# Shaping a minibinder against a DUF1364 protein

The target is a DUF1364 domain-containing protein, and the sequence shown may be a single domain of it. The site is a largely hydrophobic helical face, bordered by loops and several charged residues. The binder has 64 residues arranged in three helices. All structures and outcomes here come from computation, and none has been tested in the laboratory.

Target sequence: MKIVSKKLRDSARDQDCTLRLDGCRFSPEFTVLCHLPVGMKGVGLKSPDLFAVFGCDHCHAVIDGRAHGHYTEADLLRALAETQMIWVRMGLLKIQGVAA

Starting binder: NRAEEALQWTYELVESGGINKKVLEELIEEFEEIIKEVEENDGNEDLLQILKIQLYLLKKIAKQ

Modelled complex:
């Protein structure tokens, strides 16, 4: 399976923010694909857009450190899991590649 | 399938506030097993990246 980064970025259009931090816009018109602020050393990423979540402009600024706000790594995990499940439902990720 | 179930369980547990150290350890083991299966059988690199991202965050939270 090959994921095209443009399709990942476009997939955020009109989606709910998954971060939902204090001050969240709660309006899908502000949602973009937000790269996570955590580095993954030694993983050999082929698509950096896979380290990303659907987030509104406010939540995006908070996790990037551009705006004040509280978040935890559990918030990031929740947002990531939610975003990945949406990608599966959209058909952008095909999990059938795991053999039983 | 197993990978989809693990992603769904992670989401449900975080959403409910049910993530604790014991649950984190169980999820880490499950993701490690799934990653091994994908590497050995299919080699779907995009799926591997997604699973490794989840595993990384789970481990980071578990160290707290």
């Amino acid at each position: 399976m090959k994921i095209v980064s443009k399709k990942l970025r476009d997939s955020a259009r009109d989606q709910d923010c998954t971060l939902r931090l204090d001050g969240c816009r709660f309006s899908p018109e502000f949602t973009v694909l937000c790269h996570l602020p955590v580095g993954m050393k030694g993983v050999g990423l082929k698509s950096p857009d896979l380290f990303a979540v659907f987030g509104c402009d406010h939540c995006h600024a908070v996790i990037d450190g551009r705006a004040h706000g509280h978040y935890t790594e559990a918030d990031l995990l929740r947002a990531l899991a939610e975003t990945q499940m949406i990608w599966v439902r959209m058909g952008l990720l095909k999990i059938q590649g795991v053999a039983a | 399938n197993r990978a989809e179930e693990a992603l769904q369980w992670t989401y449900e547990l975080v959403e409910s506030g049910g993530i604790n150290k014991k649950v984190l350890e169980e999820l880490i083991e499950e993701f490690e097993e799934i990653i091994k299966e994908v590497e050995e059988n299919d080699g779907n690199e995009d799926l591997l990246q997604i699973l490794k991202i989840q595993l990384y965050l789970l481990k980071k939270i578990a160290k707290q």

Initially, the binder's third helix lies along target Met40, Leu50, Phe51, Leu77 and Leu80, while its first helix reaches target Leu77, Met85 and Ile95. Each trial makes substitutions in the best binder so far, called the parent, and is judged against it.

## Trial 1: I50S and L57A

With I50S and L57A together, predicted binding is weaker. In the parent's third helix, Ile50 rests against target Leu50, Gln84 and Leu93, and Leu57 against target Leu77 and Leu80. Both replacements remove hydrophobic bulk, a plausible cause, but the variant cannot be placed reliably and their effects cannot be separated. The parent stays.

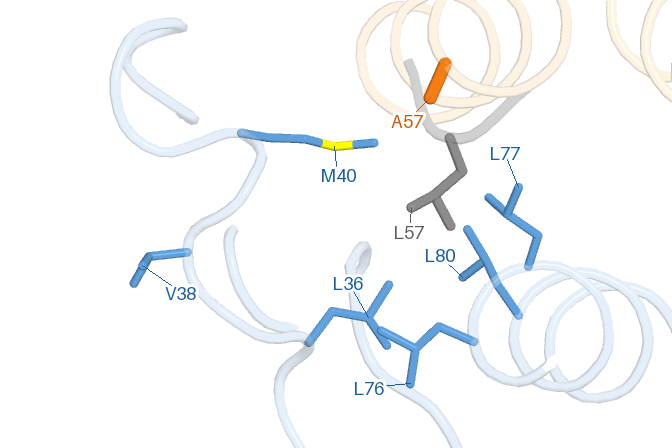
L57A near target Leu77 and Leu80, with the old side chain gray, the new one orange and target residues blue. These views use one predicted model apiece and draw its polar contacts as dashes; the discussion ignores those that don't recur across predictions.

## Trial 2: T10R

T10R lowers predicted affinity and is dropped. Thr10, in the binder's first helix, touches target Leu77. A long, charged arginine probably fits poorly against that nonpolar side chain, although the variant's position is too uncertain to show this.

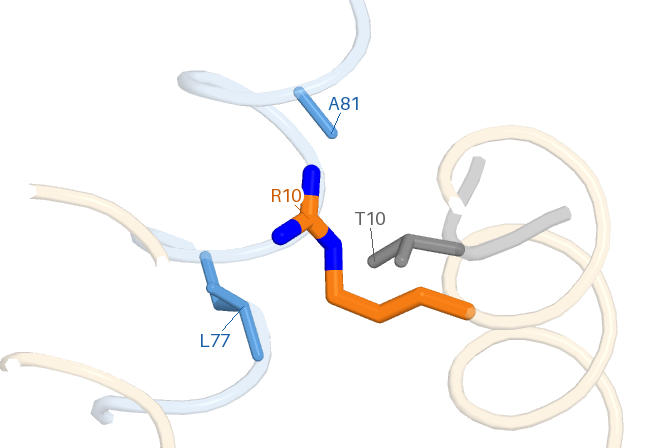
T10R beside target Leu77 and Ala81.

## Trial 3: E15K and L57R

Combining E15K with L57R weakens predicted binding, so neither is kept. The binder's first-helix Glu15 forms a salt bridge with target Arg20 but also sits near the like charge of target Glu82; lysine would reverse both relationships. Arg57 would bring charge to target Leu77 and Leu80. With no dependable model of the complex, either could be responsible.

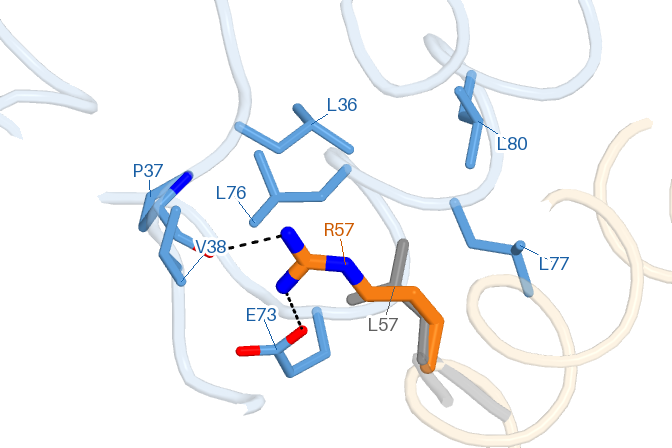
L57R among target Val38, Glu73, Leu77 and Leu80.

## Trial 4: E4I and Y11L

Predicted affinity rises with E4I and Y11L, both in the first helix. Glu4 touches only target Ile95, whereas Ile4 nestles among Met85, Val88, Ile95 and Val98. Tyr11 leans on target Glu82, and Leu11 adds Arg78 and Ala81. The binder's Asn1 also gains a hydrogen bond to the target's Gln96 backbone.

Aliphatic side chains seem to suit this stretch, where even charged residues offer nonpolar stems to pack against. The credit belongs to the pair, and this variant becomes the parent.

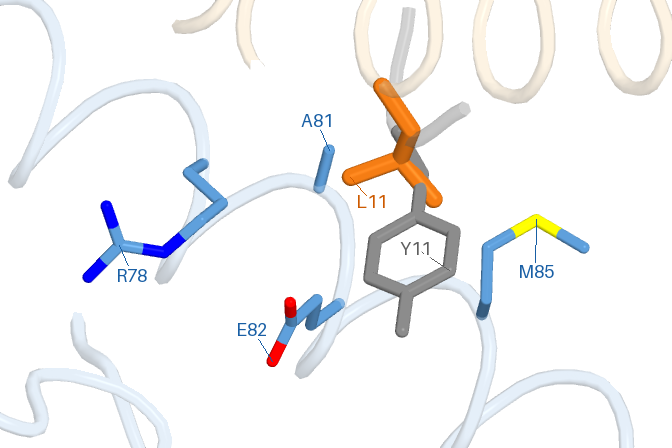
Y11L against target Arg78, Ala81 and Glu82.

## Trial 5: L11W and Q49K

Predicted binding is much weaker with L11W and Q49K, and both are discarded. Tryptophan may be too bulky for Leu11's place against target Arg78, Ala81 and Glu82. Third-helix Gln49 touches target Leu45, Lys46 and Leu50 and hydrogen-bonds to the Lys46 backbone, so lysine there could meet repulsion. The variant's pose is unreliable, leaving both explanations open.

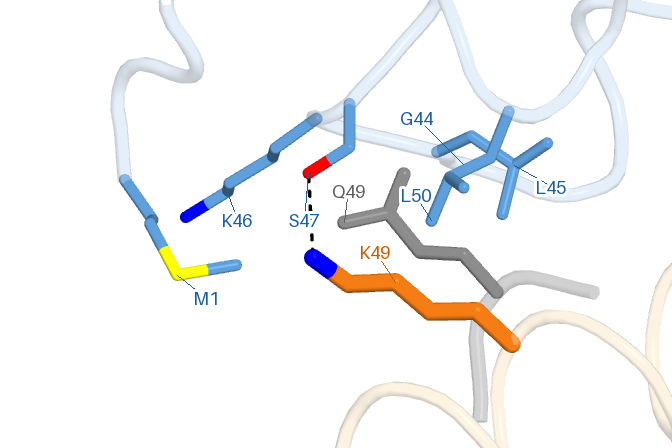
Q49K near target Leu45, Lys46 and Leu50.

## Trial 6: L7D and I53V

L7D with I53V makes predicted affinity fall sharply. First-helix Leu7 contacts target Met85, an unlikely partner for a charged aspartate. Third-helix Ile53 sits among target Met40, Leu45, Leu50, Phe51 and Leu80, and valine shortens it by one carbon. No trustworthy pose emerges, and this trial alone cannot divide the blame. The parent is retained.

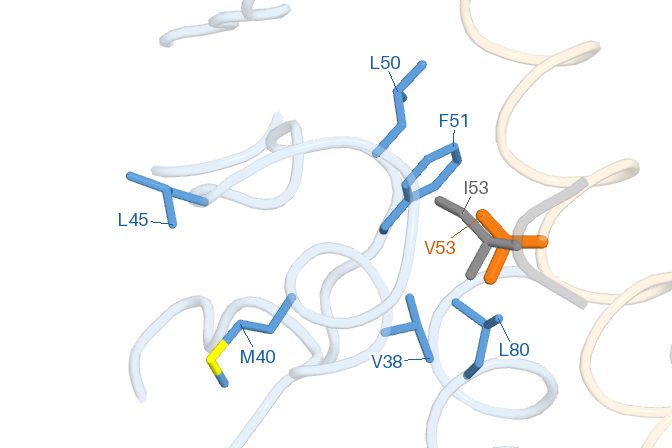
I53V surrounded by target Met40, Leu45, Leu50, Phe51 and Leu80.

## Trial 7: L7I and E45G

L7I and E45G leave predicted binding about the same. Ile7 keeps the contact with target Met85 and adds Ala81. Glu45, early in the binder's third helix, only grazes target Lys46, and glycine makes no lasting contact. Some contacts disappear elsewhere, including binder Ile4 with target Val98. The pair looks tolerated, but is not carried forward.

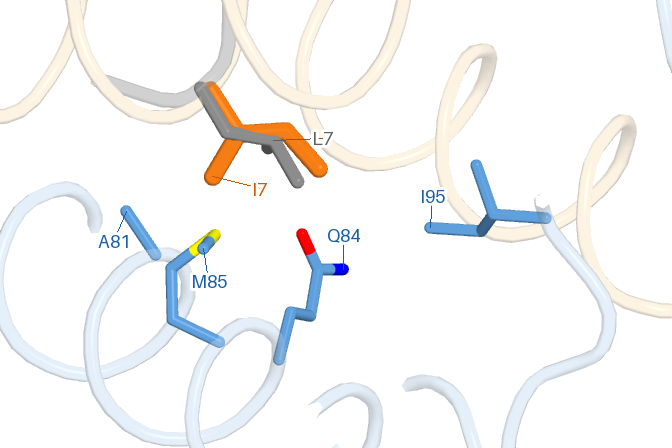
L7I beside target Ala81 and Met85.

## Trial 8: Q49R

On its own, Q49R weakens predicted binding greatly and is rejected. The complex is too uncertain to inspect, but arginine may disrupt Gln49's hydrogen bond to the target's Lys46 backbone while putting positive charge near that lysine. This reading also fits the lysine in trial 5.

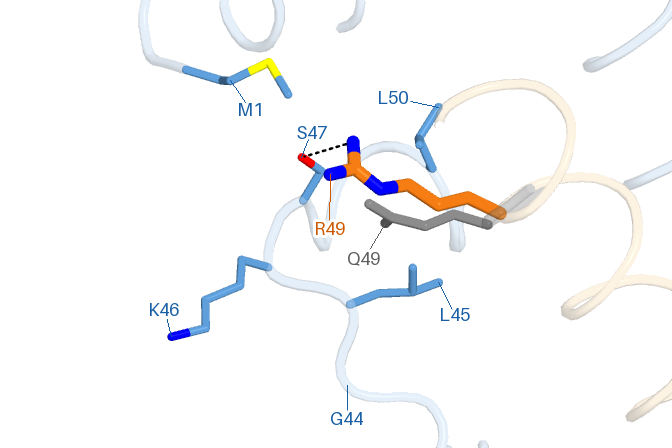
Q49R near target Leu45, Lys46 and Leu50.

## Trial 9: E45D

Predicted affinity is essentially unchanged by E45D, so the parent stands. Asp45 turns a glancing contact with target Lys46 into a salt bridge, while the binder loses contacts with target Val38, Gln96 and Val98. Exposed salt bridges often add little because water competes for both charges, which may be the case here.

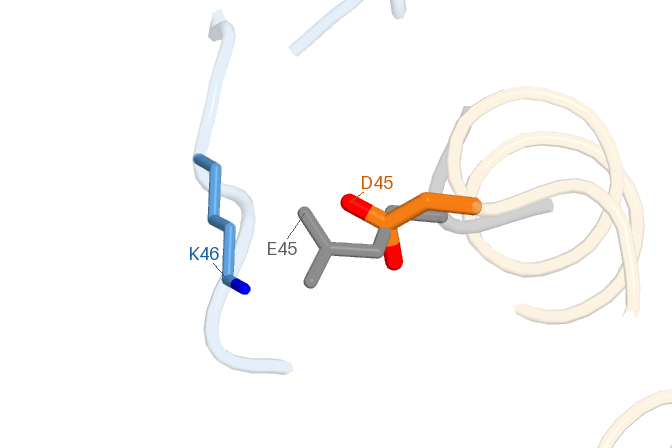
E45D next to target Lys46.

## Trial 10: L57I

L57I gives weaker predicted binding and is set aside. Isoleucine is as large and hydrophobic as leucine, but branches closer to the backbone. Although the variant has no reliable pose, the result suggests that packing against target Leu77 and Leu80 depends on shape as well as hydrophobicity.

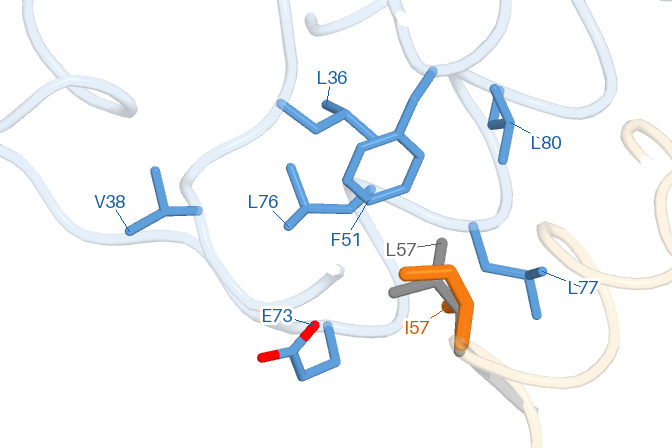
L57I beside target Leu77 and Leu80.

## Trial 11: L47V and L57K

With L47V and L57K, predicted affinity falls steeply, and the parent remains. Valine shortens third-helix Leu47, which touches target Ile95, and Lys57 would carry charge toward target Leu77 and Leu80. The binder's placement is doubtful and neither effect is isolated, though the result agrees with the other replacements of Leu57.

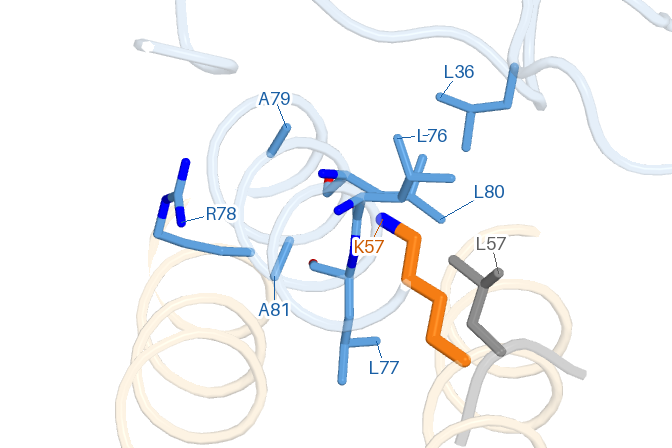
L57K near target Leu77 and Leu80, with the variant laid onto the parent's pose.

## Trial 12: N1A and I61V

The pairing of N1A and I61V reduces predicted affinity and is not kept. Asn1, at the binder's tip, hydrogen-bonds to the target's Gln96 backbone. Ile61, late in the third helix, lies against target Glu73 and Leu77. Trimming them could loosen either end of the interface, but the model is too unsure to say which.

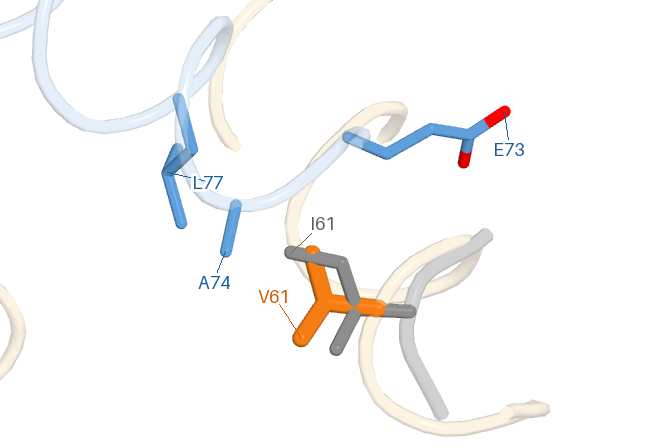
I61V near target Glu73, Ala74 and Leu77.

## Trial 13: K60S

Predicted binding weakens with K60S, which is dropped. Third-helix Lys60 lies against target Val38 and Glu73 and forms a salt bridge with the latter. Serine has neither the reach nor the charge for this, a likely explanation even without a firm pose.

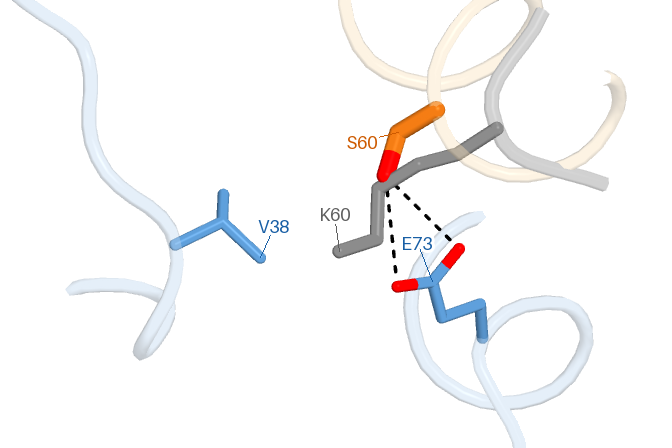
K60S near target Val38 and Glu73.

## Trial 14: D46G

D46G makes predicted affinity fall, leaving the parent in place. The binder's Asp46 touches target Ile3 and hydrogen-bonds to its backbone. Glycine removes that side chain and may also destabilize the start of the third helix; the uncertain model cannot distinguish these effects.

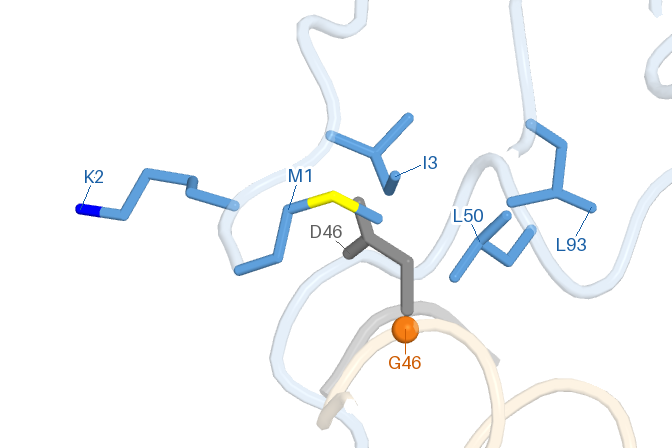
D46G near target Met1, Lys2 and Ile3.

## Trial 15: L57A and K60P

Together, L57A and K60P give far weaker predicted binding and are discarded. Alanine would give up packing against target Leu77 and Leu80. Proline cannot replace the salt bridge to target Glu73, and it tends to break helices. These are inferences from the parent, since the variant finds no convincing pose.

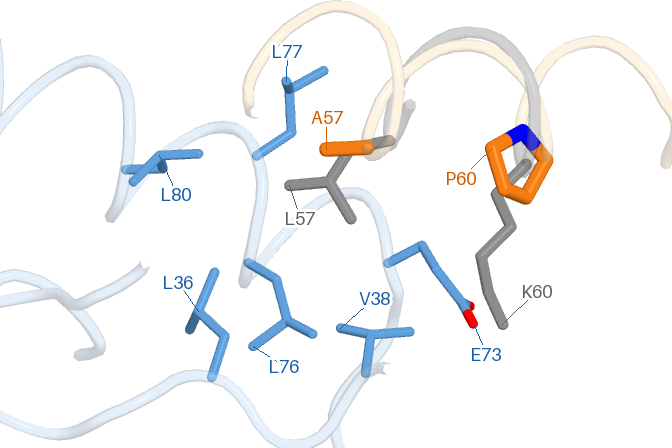
L57A and K60P near target Val38, Glu73, Leu77 and Leu80, with the variant laid onto the parent's pose.

## Trial 16: I53V

With I53V alone, predicted binding is stronger, and the variant becomes the parent. Val53 touches the same target residues as Ile53: Met40, Leu45, Leu50, Phe51 and Leu80. Elsewhere, binder Leu7 reaches target Gln84, binder Ile19 reaches target Ala74, and binder Gln49 hydrogen-bonds to the target's Gly44 backbone, while some other contacts lapse.

The smaller side chain may let the helix settle differently, though the contacts give no clear cause. The result points to L7D as the likely problem in trial 6.

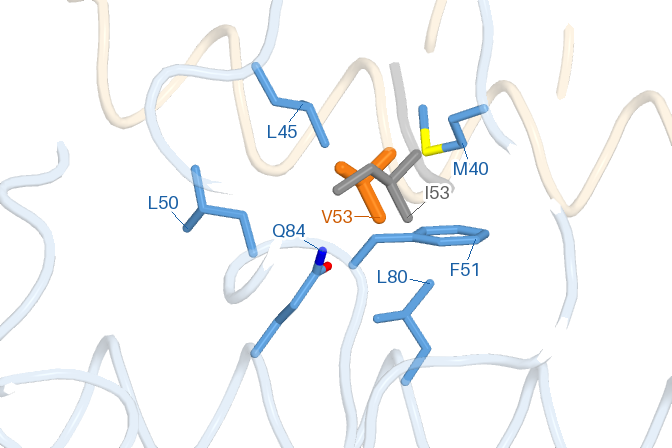
I53V among target Met40, Leu45, Leu50, Phe51 and Leu80.

## Trial 17: I34D and V38D

Predicted affinity falls when I34D and V38D are introduced, so neither is adopted. In the binder's second helix, Ile34 and Val38 both touch target Val98, whereas neither aspartate holds a steady contact. Binder Gln54 gains a hydrogen bond to target Gln84, but binder Gln49 loses its bonds to the target's Gly44 and Lys46 backbone. The charges probably suit the nonpolar partner poorly and may disturb the binder's own packing.

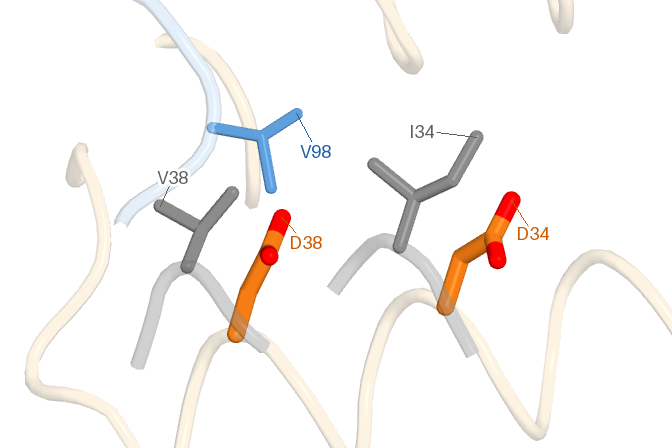
I34D and V38D near target Val98.

## Trial 18: Q54Y

Q54Y makes predicted binding much stronger and is carried forward. In the parent's third helix, Gln54 touches only target Leu80. Tyr54 spreads across target Leu77, Leu80, Ala81 and Gln84, and hydrogen-bonds to Gln84. Binder Asp46 also gains a hydrogen bond to target Ser47, while the first helix trades some contacts.

Tyrosine seems well matched here, offering a broad ring for the nonpolar surface and a hydroxyl for its polar edge.

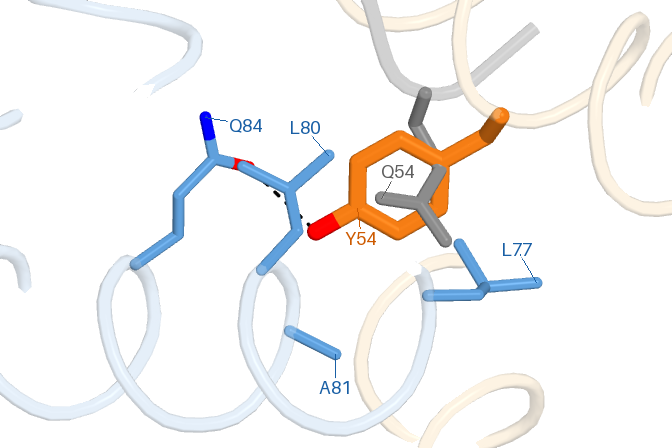
Q54Y against target Leu77, Leu80, Ala81 and Gln84.

## Trial 19: V14M and N44D

V14M with N44D raises predicted affinity, and both are kept. First-helix Met14 preserves valine's contacts with target Leu77 and Arg78 and extends to Ala74. In the loop before the binder's third helix, Asn44 has no consistent partner, but Asp44 touches target Met1 and hydrogen-bonds to its backbone. Binder Leu7 and Leu57 lose contact with target Met85 and Glu73, respectively. Either substitution, or both, could explain the gain.

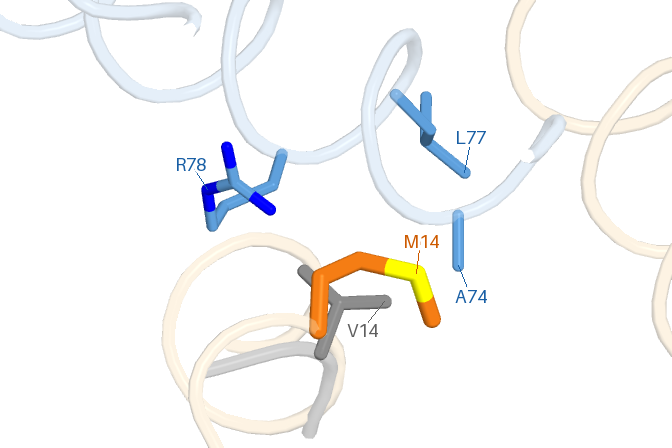
V14M beside target Ala74, Leu77 and Arg78.

## The final design

The best design carries E4I, Y11L, V14M, N44D, I53V and Q54Y. Its predicted binding is far stronger than the starting binder's, and its interface is modelled with confidence.

Final binder: NRAIEALQWTLELMESGGINKKVLEELIEEFEEIIKEVEENDGDEDLLQILKVYLYLLKKIAKQ

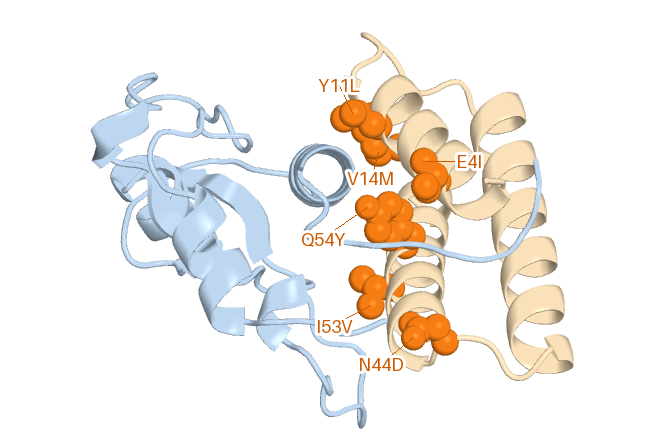
The final complex, with the target pale blue, the binder pale orange and side chains that differ from the start as orange spheres.

## What this target wants

The predictions favor hydrophobic coverage of the target helix from Ala74 to Met85, especially around Leu77. The binder's third helix supplies much of it, with tyrosine at 54, which also hydrogen-bonds to target Gln84, and leucine at 57, where even isoleucine does worse. Valine is preferred to isoleucine at 53, beside target Phe51. Binder Leu47, Ile50 and Ile61 extend the nonpolar face, and aliphatic residues at 4, 11 and 14 complete it, though these were tested only in pairs.

Around the edge, the predictions favor keeping binder Lys60 for target Glu73, Asp46 for the target's N-terminus and Ser47, and Gln49 for the Lys46 backbone. Binder position 45 appears permissive. They argue against arginine at 10 or 49, serine at 60 and glycine at 46. Less directly, they discourage charged residues at 7 and 57, and aspartates at 34 and 38 together.